# Side-chain swaps in a minibinder for UreE

The target is the urease accessory protein UreE from Marinobacterium.

Target sequence: MFEVHERLGTHCHEPVVAKVTLTHDQRDRGRLKLTSDTGEEVRVFLERGKPLLVGEYLKSVCGRHLQVEGAQEEVLEAGCDDWRTFARACYHLGNRHVRIEVGDRWLRIKPDHVLEEMLQLLGLETRQCEAVFMPESGAYAHGHHHHDH

Starting binder: QRRSERRRRNFRRYFREYMRLYYRLPEKERRRFYREFYRMYGRNPEDNSKFHFYDVFYEAYHIVQRQAQEEEEDEEEAEMRAARHHHHHHHH

Folding the sequences together gives this model.
């Protein structure tokens, strides 16, 4: 069993003994019970409001390290060739507190028929696919963390 | 006139889809959504220019989902702590 109280960031070169493959919703939890890729139980006790990063290293109280992987999950992808149209779509989704993954004139959200219709009406082409969903963090997510312990 | 009629038809359609999402929530979360939605929207539901229905719906839905997640996390933590205590003291 792994008991995790500590995050090590994405730049740790320590050997890992197990991986956990997590959806975005799972990465967004501070209290979580999981099963690792080796079948061992993992219990997570971390600060709420700080989603785990894909590729992040975790330290168990026993001294062993794990790595977070992103799970493939259903997403709605939308895109267009026009930057103004794309920017307007991001604005309207953000105004509705929708978590969006932002790319070069494409975005991803969790599947939602109502939002899909809105995006199409704004001029974006949509499709449903599977991806590791990595939405944008808040603009100030890193600015108030001066204690990296 | 036509624009007004088309706007009313679109509202009814989207409202039905939103109510489908609403009824997928467990009963406890539906009651919380109802309170949050009416707190934000229900004082003047006919004035869509000031309180856009879609924005209020998604805000209320987000609040309720966050609250449910925090409660699930609290329950999970309690279970993990109880299992650790039980493992050390009761399986021997």
């Amino acid at each position: 069993m792994f008991e995790v109280h500590e995050r090590l960031g994405t730049h740790c070169h320590e050997p890992v003994v197990a991986k956990v493959t997590l959806t975005h919703d799972q990465r967004d939890r501070g209290r979580l019970k999981l099963t690792s890729d080796t079948g061992e139980e993992v219990r997570v006790f971390l600060e709420r409001g700080k989603p785990l990063l894909v590729g992040e290293y975790l330290k168990s109280v026993c001294g062993r390290h794990l790595q977070v992987e992103g799970a493939q999950e259903e997403v709605l992808e939308a895109g267009c060739d026009d930057w103004r149209t794309f920017a307007r779509a991001c604005y309207h989704l953000g105004n509705r507190h929708v978590r969006i993954e932002v790319g070069d004139r494409w975005l991803r959200i969790k599947p939602d028929h109502v939002l899909e219709e809105m995006l199409q009406l704004l001029g974006l082409e949509t499709r449903q696919c599977e991806a590791v969903f990595m939405p944008e963090s808040g603009a100030y997510a890193h600015g108030h963390h001066h204690h990296d312990h | 006139q036509r624009r007004s009629e088309r706007r009313r038809r679109n509202f009814r359609r989207y409202f039905r889809e939103y109510m489908r999402l609403y009824y997928r929530l467990p009963e406890k979360e539906r009651r919380r959504f109802y309170r949050e939605f009416y707190r934000m929207y229900g004082r003047n539901p006919e004035d869509n220019s000031k309180f856009h229905f879609y924005d209020v719906f998604y805000e209320a839905y987000h609040i309720v989902q966050r609250q449910a997640q925090e409660e699930e996390e609290d329950e999970e933590e309690a279970e993990m702590r109880a299992a650790r205590h039980h493992h050390h003291h009761h399986h021997h």

All structures and binding changes described here are predictions of a computational model, not experimental observations.

## Helix 3 along the target's R31 strand

Step 1 makes the swaps R66K and E76L in binder helix 3. R66 forms a salt bridge with target D28 but lies near the like-charged target R99, while E76 rests against target L32 and K33. The takeaway is that predicted binding improves, and this pair becomes the current lead. K66 makes no lasting contact, whereas L76 adds target R31 to its neighbours. Leucine may suit the nonpolar parts of these side chains, though relief of repulsion at position 66 could also contribute.

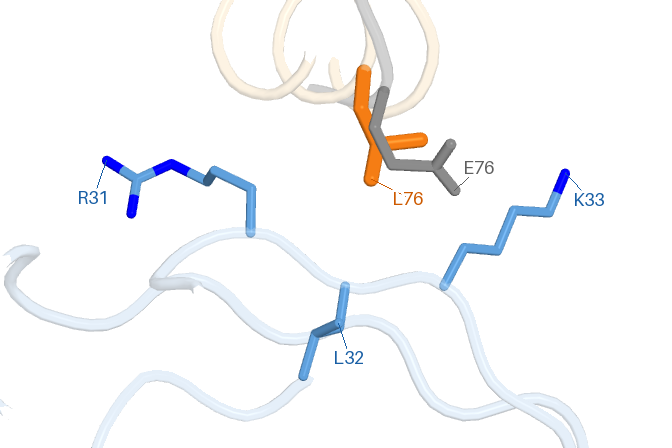
E76L beside target R31, L32 and K33, with the old side chain gray, the new one orange and target residues blue. Throughout, dashed lines are the polar contacts of just the one model drawn; a bond that most other predictions lack is treated as absent in the text.

Step 2 combines Y14M, in helix 1, with L76D. Y14 touches target H113 and V114, and L76 covers target R31 through K33. Relative to the current lead, the predicted interaction is weaker. The variant cannot be placed reliably, so its contacts are unknown, but a short, charged aspartate plausibly replaces leucine poorly.

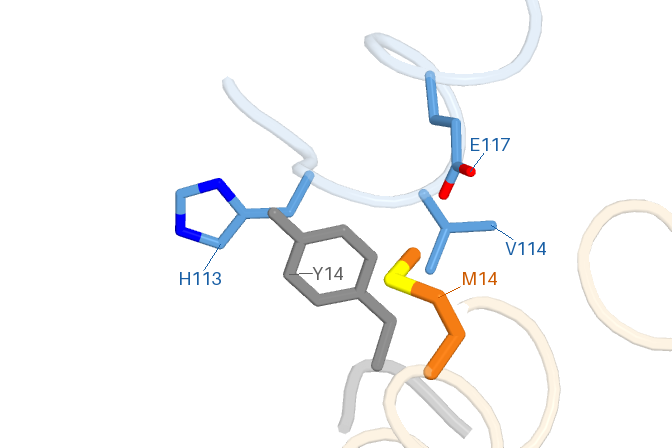
Y14M near target H113, V114 and E117, with the variant laid onto the earlier design's pose.

Step 3 pairs Y54L with L76E in helix 3. Y54 leans on target V114, and L76 lies along the target's R31 strand. Predicted binding goes down sharply, and no dependable pose emerges. Glutamate may forfeit nonpolar contact at position 76, but the starting design docks with it, so Y54L or the combination may account for the size of the loss.

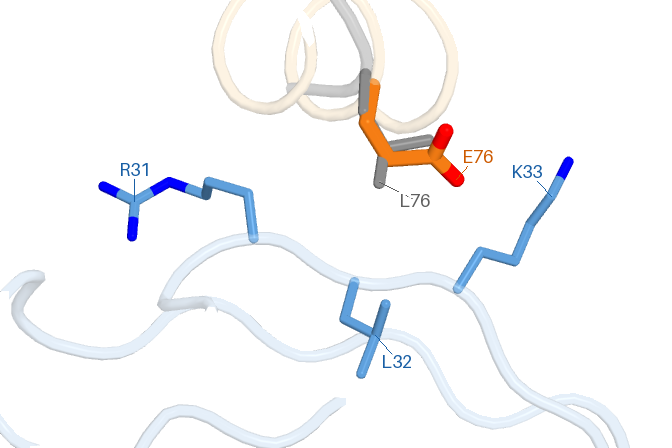
L76E beside target R31, L32 and K33.

Step 4 tests E77L alone. Binder E77 lies against target R31 and F45 and forms salt bridges with target R31 and R48. Under this swap, modelled binding is far worse, with no trustworthy placement. Leucine removes the charge and also branches where glutamate is slender, so a poor fit may matter as well as the missing salt bridges.

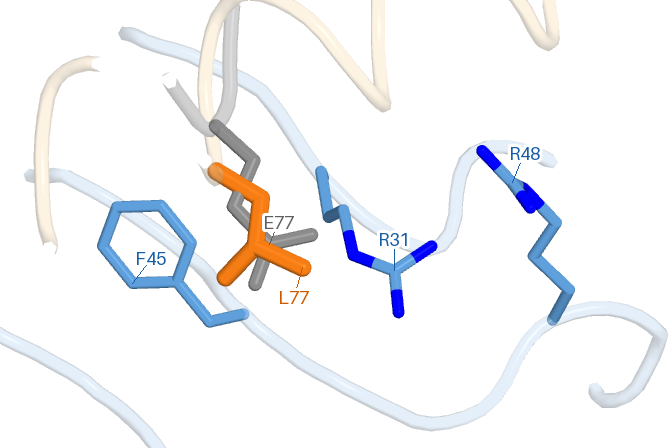
E77L among target R31, F45 and R48.

## Helix 3 near target E3 and the R29 loop

Step 5 makes R84K toward the end of helix 3, where R84 pairs with target E3. The variant is predicted to bind about as tightly as the current lead and is not retained. K84 keeps the salt bridge, suggesting that either long, positive side chain serves.

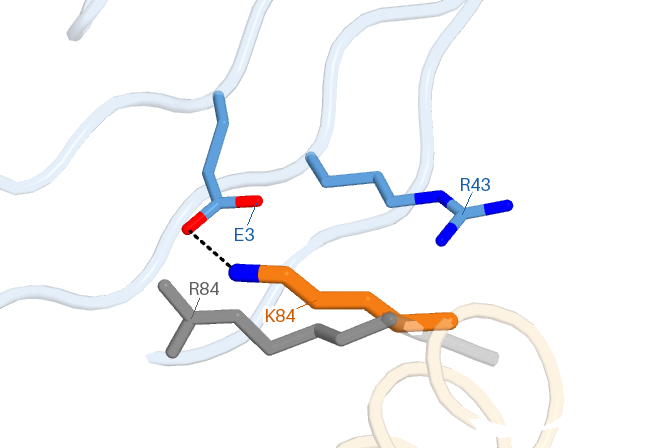
R84K near target E3 and R43.

Step 6 introduces Q69D, E73Y and M80Y. Binder Q69 hydrogen-bonds to the backbone of target D28 and touches target R29, while M80 rests on target R43 and F45. E73 sits among target R29, R31 and R48, pairing with R48 and hydrogen-bonding to the backbone of G30 and R31. The result is that predicted binding deteriorates greatly, leaving the pose uncertain. Tyrosine cannot reproduce the carboxylate network of E73, a likely cost, although the three swaps cannot be separated.

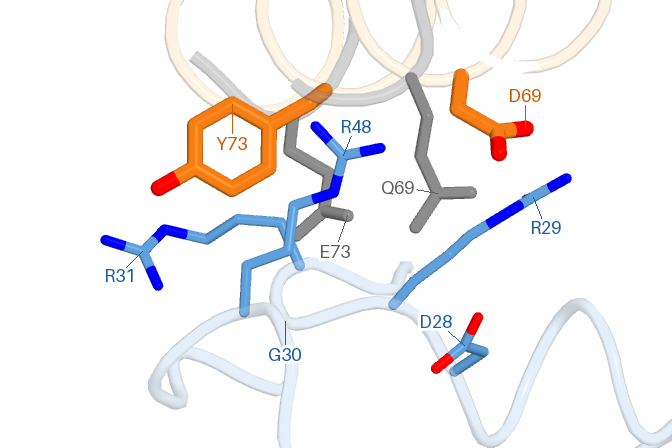
E73Y and Q69D beside target D28, R29, G30, R31 and R48.

Step 7 combines Y14F with E73R. Y14 contacts target H113 and V114, and E73 holds the target's arginine-rich loop. Against the current lead, the computed interaction is much weaker, and the model finds no convincing arrangement. A positive charge among the target's arginines is the likelier cause, but Y14F is not tested separately.

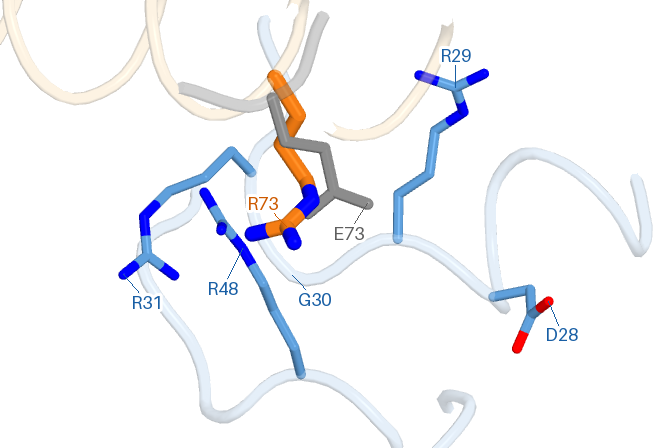
E73R near target R29, G30, R31 and R48, with the variant laid onto the earlier design's pose.

## Helix 1 and the target's V114 helix

Step 8 shortens a helix 1 acid with E17D. E17 only grazes target H113. Predicted binding stays about where it is, and the swap is set aside. D17 touches target V114 while binder Y14 loses contact with target H113, apparently an even exchange.

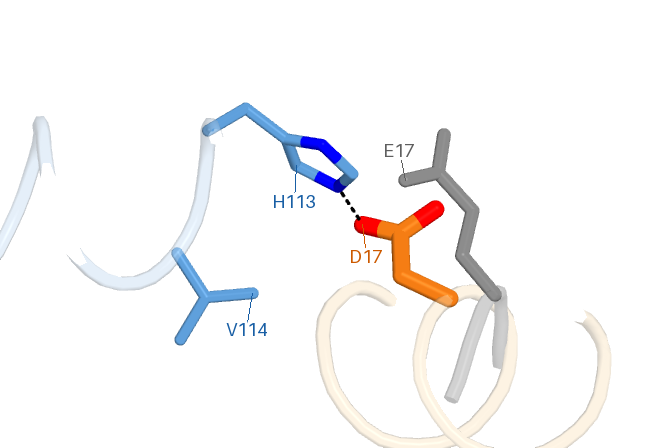
E17D beside target H113 and V114.

Step 9 makes N10F and F11I in helix 1 and L76P in helix 3. N10 brushes target E117, F11 has no persistent target contact, and L76 covers the target's R31 strand. With these swaps, predicted binding is far worse and the placement is unresolved. Proline lacks the backbone hydrogen-bond donor that a helix needs, so it may distort helix 3, though the other swaps could share responsibility.

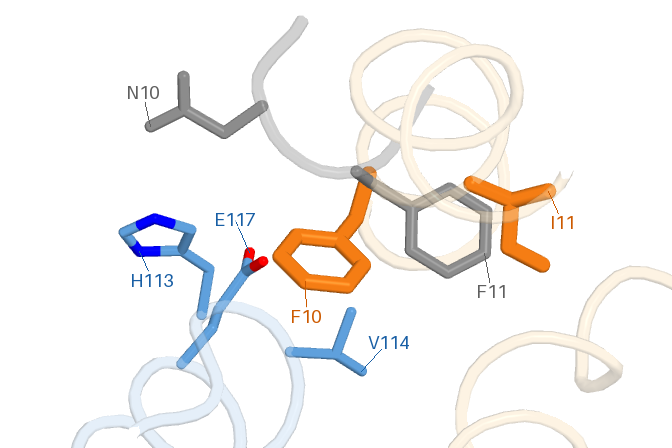
N10F and F11I near target H113, V114 and E117, with the variant laid onto the earlier design's pose.

Step 10 combines R7F, Y58H and E77R. In helix 1, R7 skims target L121. In helix 3, Y58 lies against target R96 and L115 and hydrogen-bonds to target D112, while E77 pairs with target R31 and R48. This variant is expected to bind much less tightly than the current lead, and it has no reliable pose. Charge reversal at position 77 probably brings repulsion, and histidine may be too short to replace Y58.

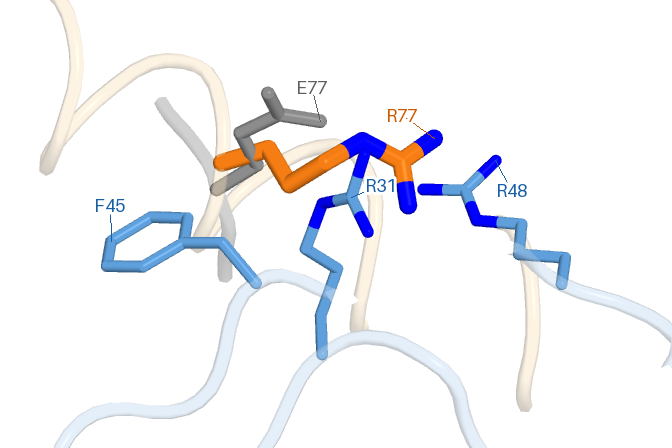
E77R near target R31, F45 and R48, with the variant laid onto the earlier design's pose.

Step 11 introduces N10R, Y18L and K50A. N10 lies at the fringe of target E117, Y18 touches target V114, and K50, in helix 3, has no regular target partner. Here predicted binding improves, and all three swaps enter the current lead. R10 lightly contacts target E117 and L121, L18 keeps V114, and A50 remains uninvolved. Binder Y58 adds close contact with target D112, while Y14 loses target H113. Arginine may complement E117, but these small shifts do not clearly explain the gain.

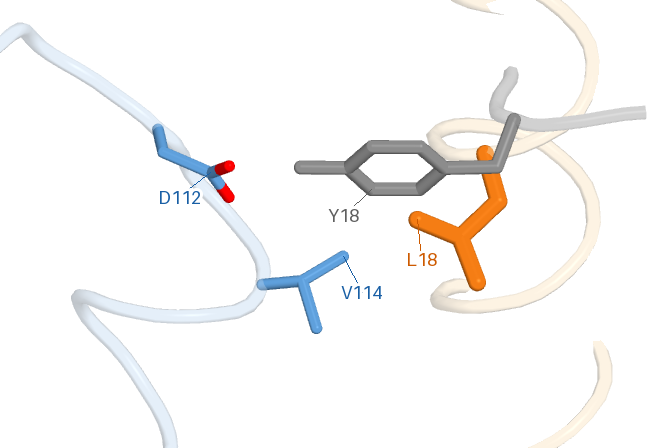
Y18L near target D112 and V114.

## The R31 and V114 patches

Step 12 pairs E73L with A83V in helix 3. E73 makes its salt bridge to target R48 and its hydrogen bonds to the target backbone, while A83 just reaches target R43. Compared with the current lead, the modelled interaction is weaker. L73 still touches target R29, R31 and R48 but loses the polar bonds, and binder Q69 releases target D28 and R29. V83 settles against R43 and binder E70 pairs with R48, apparently without compensating. Filling the space at position 73 seems insufficient.

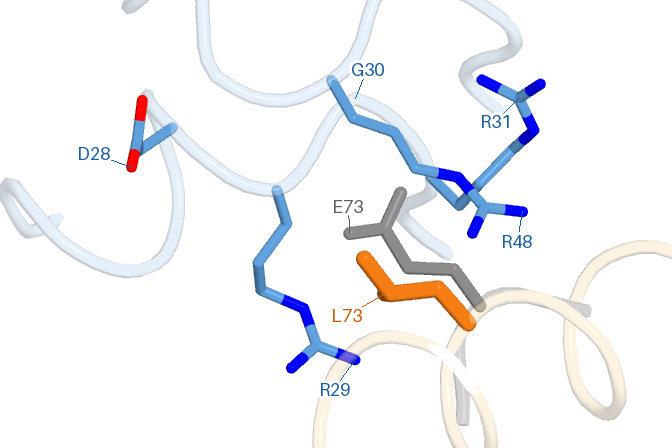
E73L beside target D28, R29, G30, R31 and R48.

Step 13 makes R7E, H62Y and L76E. Binder R7 now has no stable target contact, H62 touches target H97, and L76 spans target R31, L32 and K33. Predicted binding goes down. E7 stays clear of the target and Y62 retains H97, but E76 keeps only L32. That shrinking footprint points to position 76, in line with the earlier acidic swaps there, without isolating it.

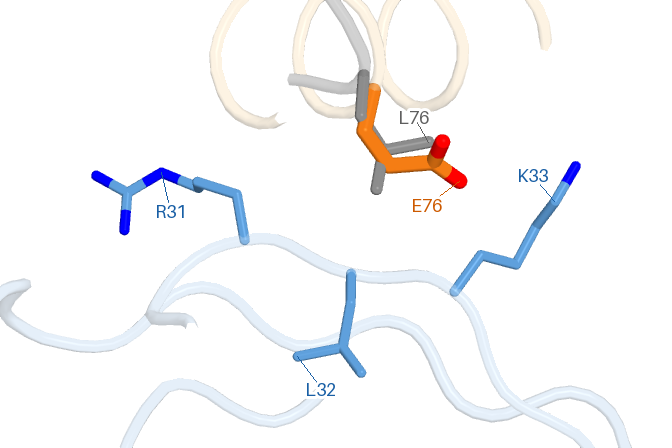
L76E against target R31, L32 and K33.

Step 14 tests Y14D alone. In the current lead, Y14 contacts target V114 and E117 and hydrogen-bonds to E117. Under this swap, predicted binding is better, and D14 is carried forward. It keeps V114 but loses the hydrogen bond and puts a negative charge near E117, so its own contacts do not explain the gain. Binder R10 now rests on E117, and binder Y54 on target R96 and V114, suggesting that the smaller residue lets its neighbours settle closer.

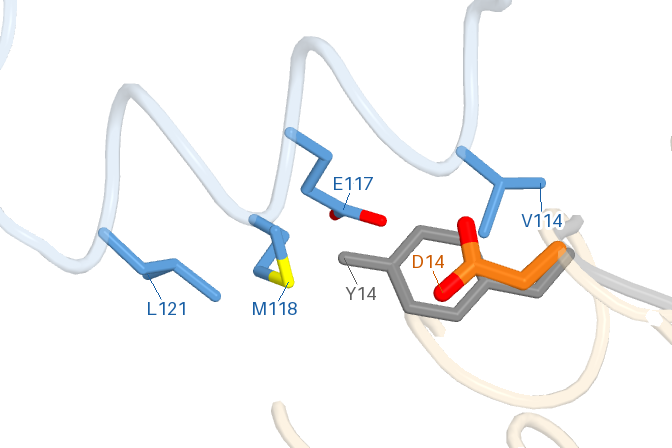
Y14D near target V114, E117, M118 and L121.

Step 15 makes E77M, replacing the glutamate that touches target F45 and pairs with target R31 and R48. The variant is computed to bind about as tightly as the current lead, which keeps E77. M77 preserves contact with R31 and F45 without the salt bridges. Binder E70 gains a hydrogen bond to target R48 involving the backbone, and binder R81 leaves F45. Charge thus appears dispensable here, and unbranched methionine may fit where leucine did not, although the two were tested in different leads.

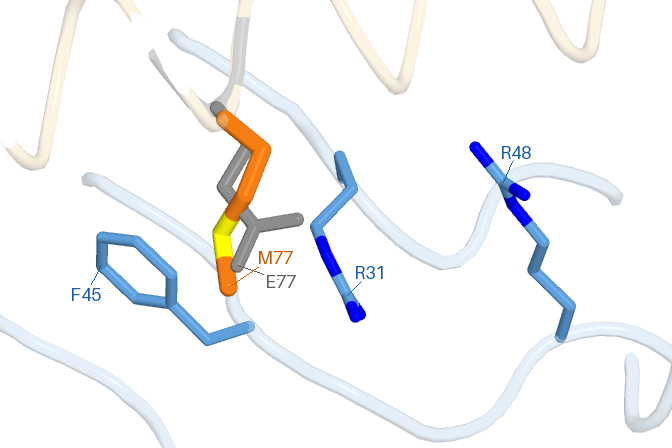
E77M among target R31, F45 and R48.

## The target's R96 and H113 region

Step 16 removes a single hydroxyl with Y58F. Binder Y58 contacts target R96, D112 and L115 and hydrogen-bonds to D112. The outcome is that predicted binding deteriorates sharply. F58 retains only R96, and in helix 1, R10, D14 and E17 lose their contacts with target E117, V114 and H113, respectively. The hydroxyl's bond to D112 probably helps position this whole side of the binder.

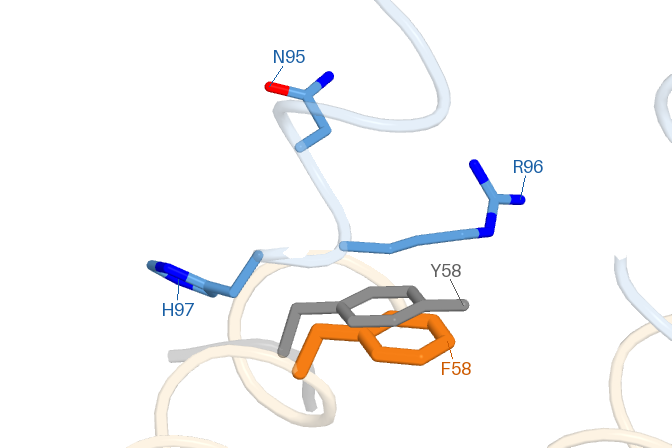
Y58F near target N95, R96 and H97, with the old binder laid onto the new pose.

Step 17 combines F51E and E59K in helix 3. F51 only skirts target H92, N95 and R96, while E59 touches target H97. Relative to the current lead, the predicted interaction is stronger, and both swaps are kept. E51 forms a salt bridge with R96, and K59 reaches both N95 and H97. Trading a loosely engaged ring for a charge pair plausibly helps, but either swap could supply the gain.

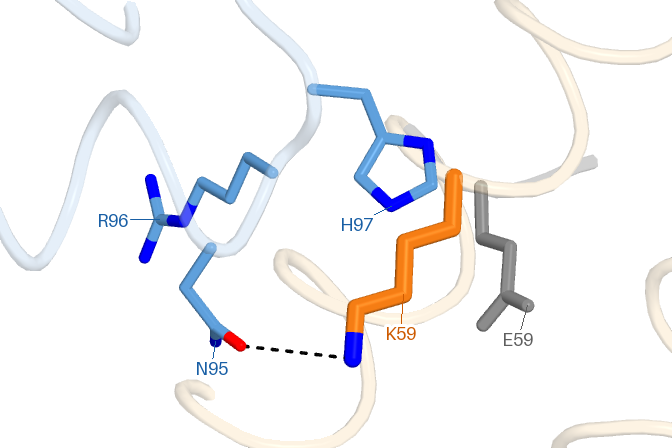
E59K beside target N95, R96 and H97.

Step 18 reverses a helix 1 charge with E17R. E17 lies against target H113 and V114. Predicted binding stays roughly level, and the swap is not adopted. R17 touches the same residues, suggesting that this position is fairly indifferent to charge.

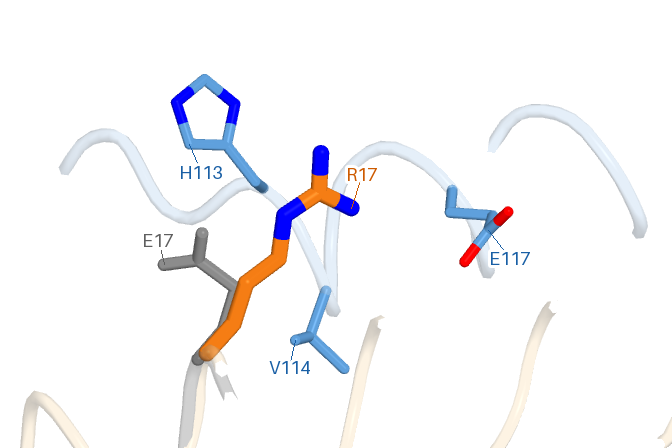
E17R near target H113, V114 and E117.

## The complete interface

The best design is the one from step 17, carrying N10R, Y14D, Y18L, K50A, F51E, E59K, R66K and E76L. It is predicted to bind far better than the starting binder, with a confidently modelled interface.

Final binder: QRRSERRRRRFRRDFRELMRLYYRLPEKERRRFYREFYRMYGRNPEDNSAEHFYDVFYKAYHIVQKQAQEEEEDELEAEMRAARHHHHHHHH

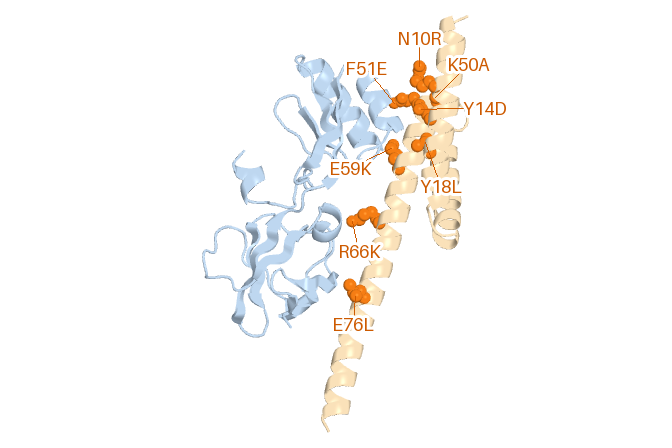
The final complex, with the target pale blue, the binder pale orange and side chains that differ from the start as orange spheres.

The predictions favor a long helix 3 that engages two target patches. At the arginine-rich patch, they favor binder E73 for its bonds to target R48 and the loop backbone, nonpolar L76 over target R31 through K33, and an unbranched glutamate or methionine at position 77. Binder Q69, E72, D74 and M80 fill out this contact, and arginine or lysine at position 84 meets target E3.

At the other patch, they favor binder Y58 with its hydroxyl bonded to target D112, supported by E51 and D55 at target R96 and by K59 near target N95 and H97. In helix 1, they favor R10 and R13 near target E117, with small D14 and nonpolar L18 against target V114, while position 17 is tolerant.

The predictions most clearly disfavor phenylalanine at binder position 58 and leucine at 77. On evidence from combined swaps, they also disfavor replacing E73, arginine at 77, and an acid or proline at 76.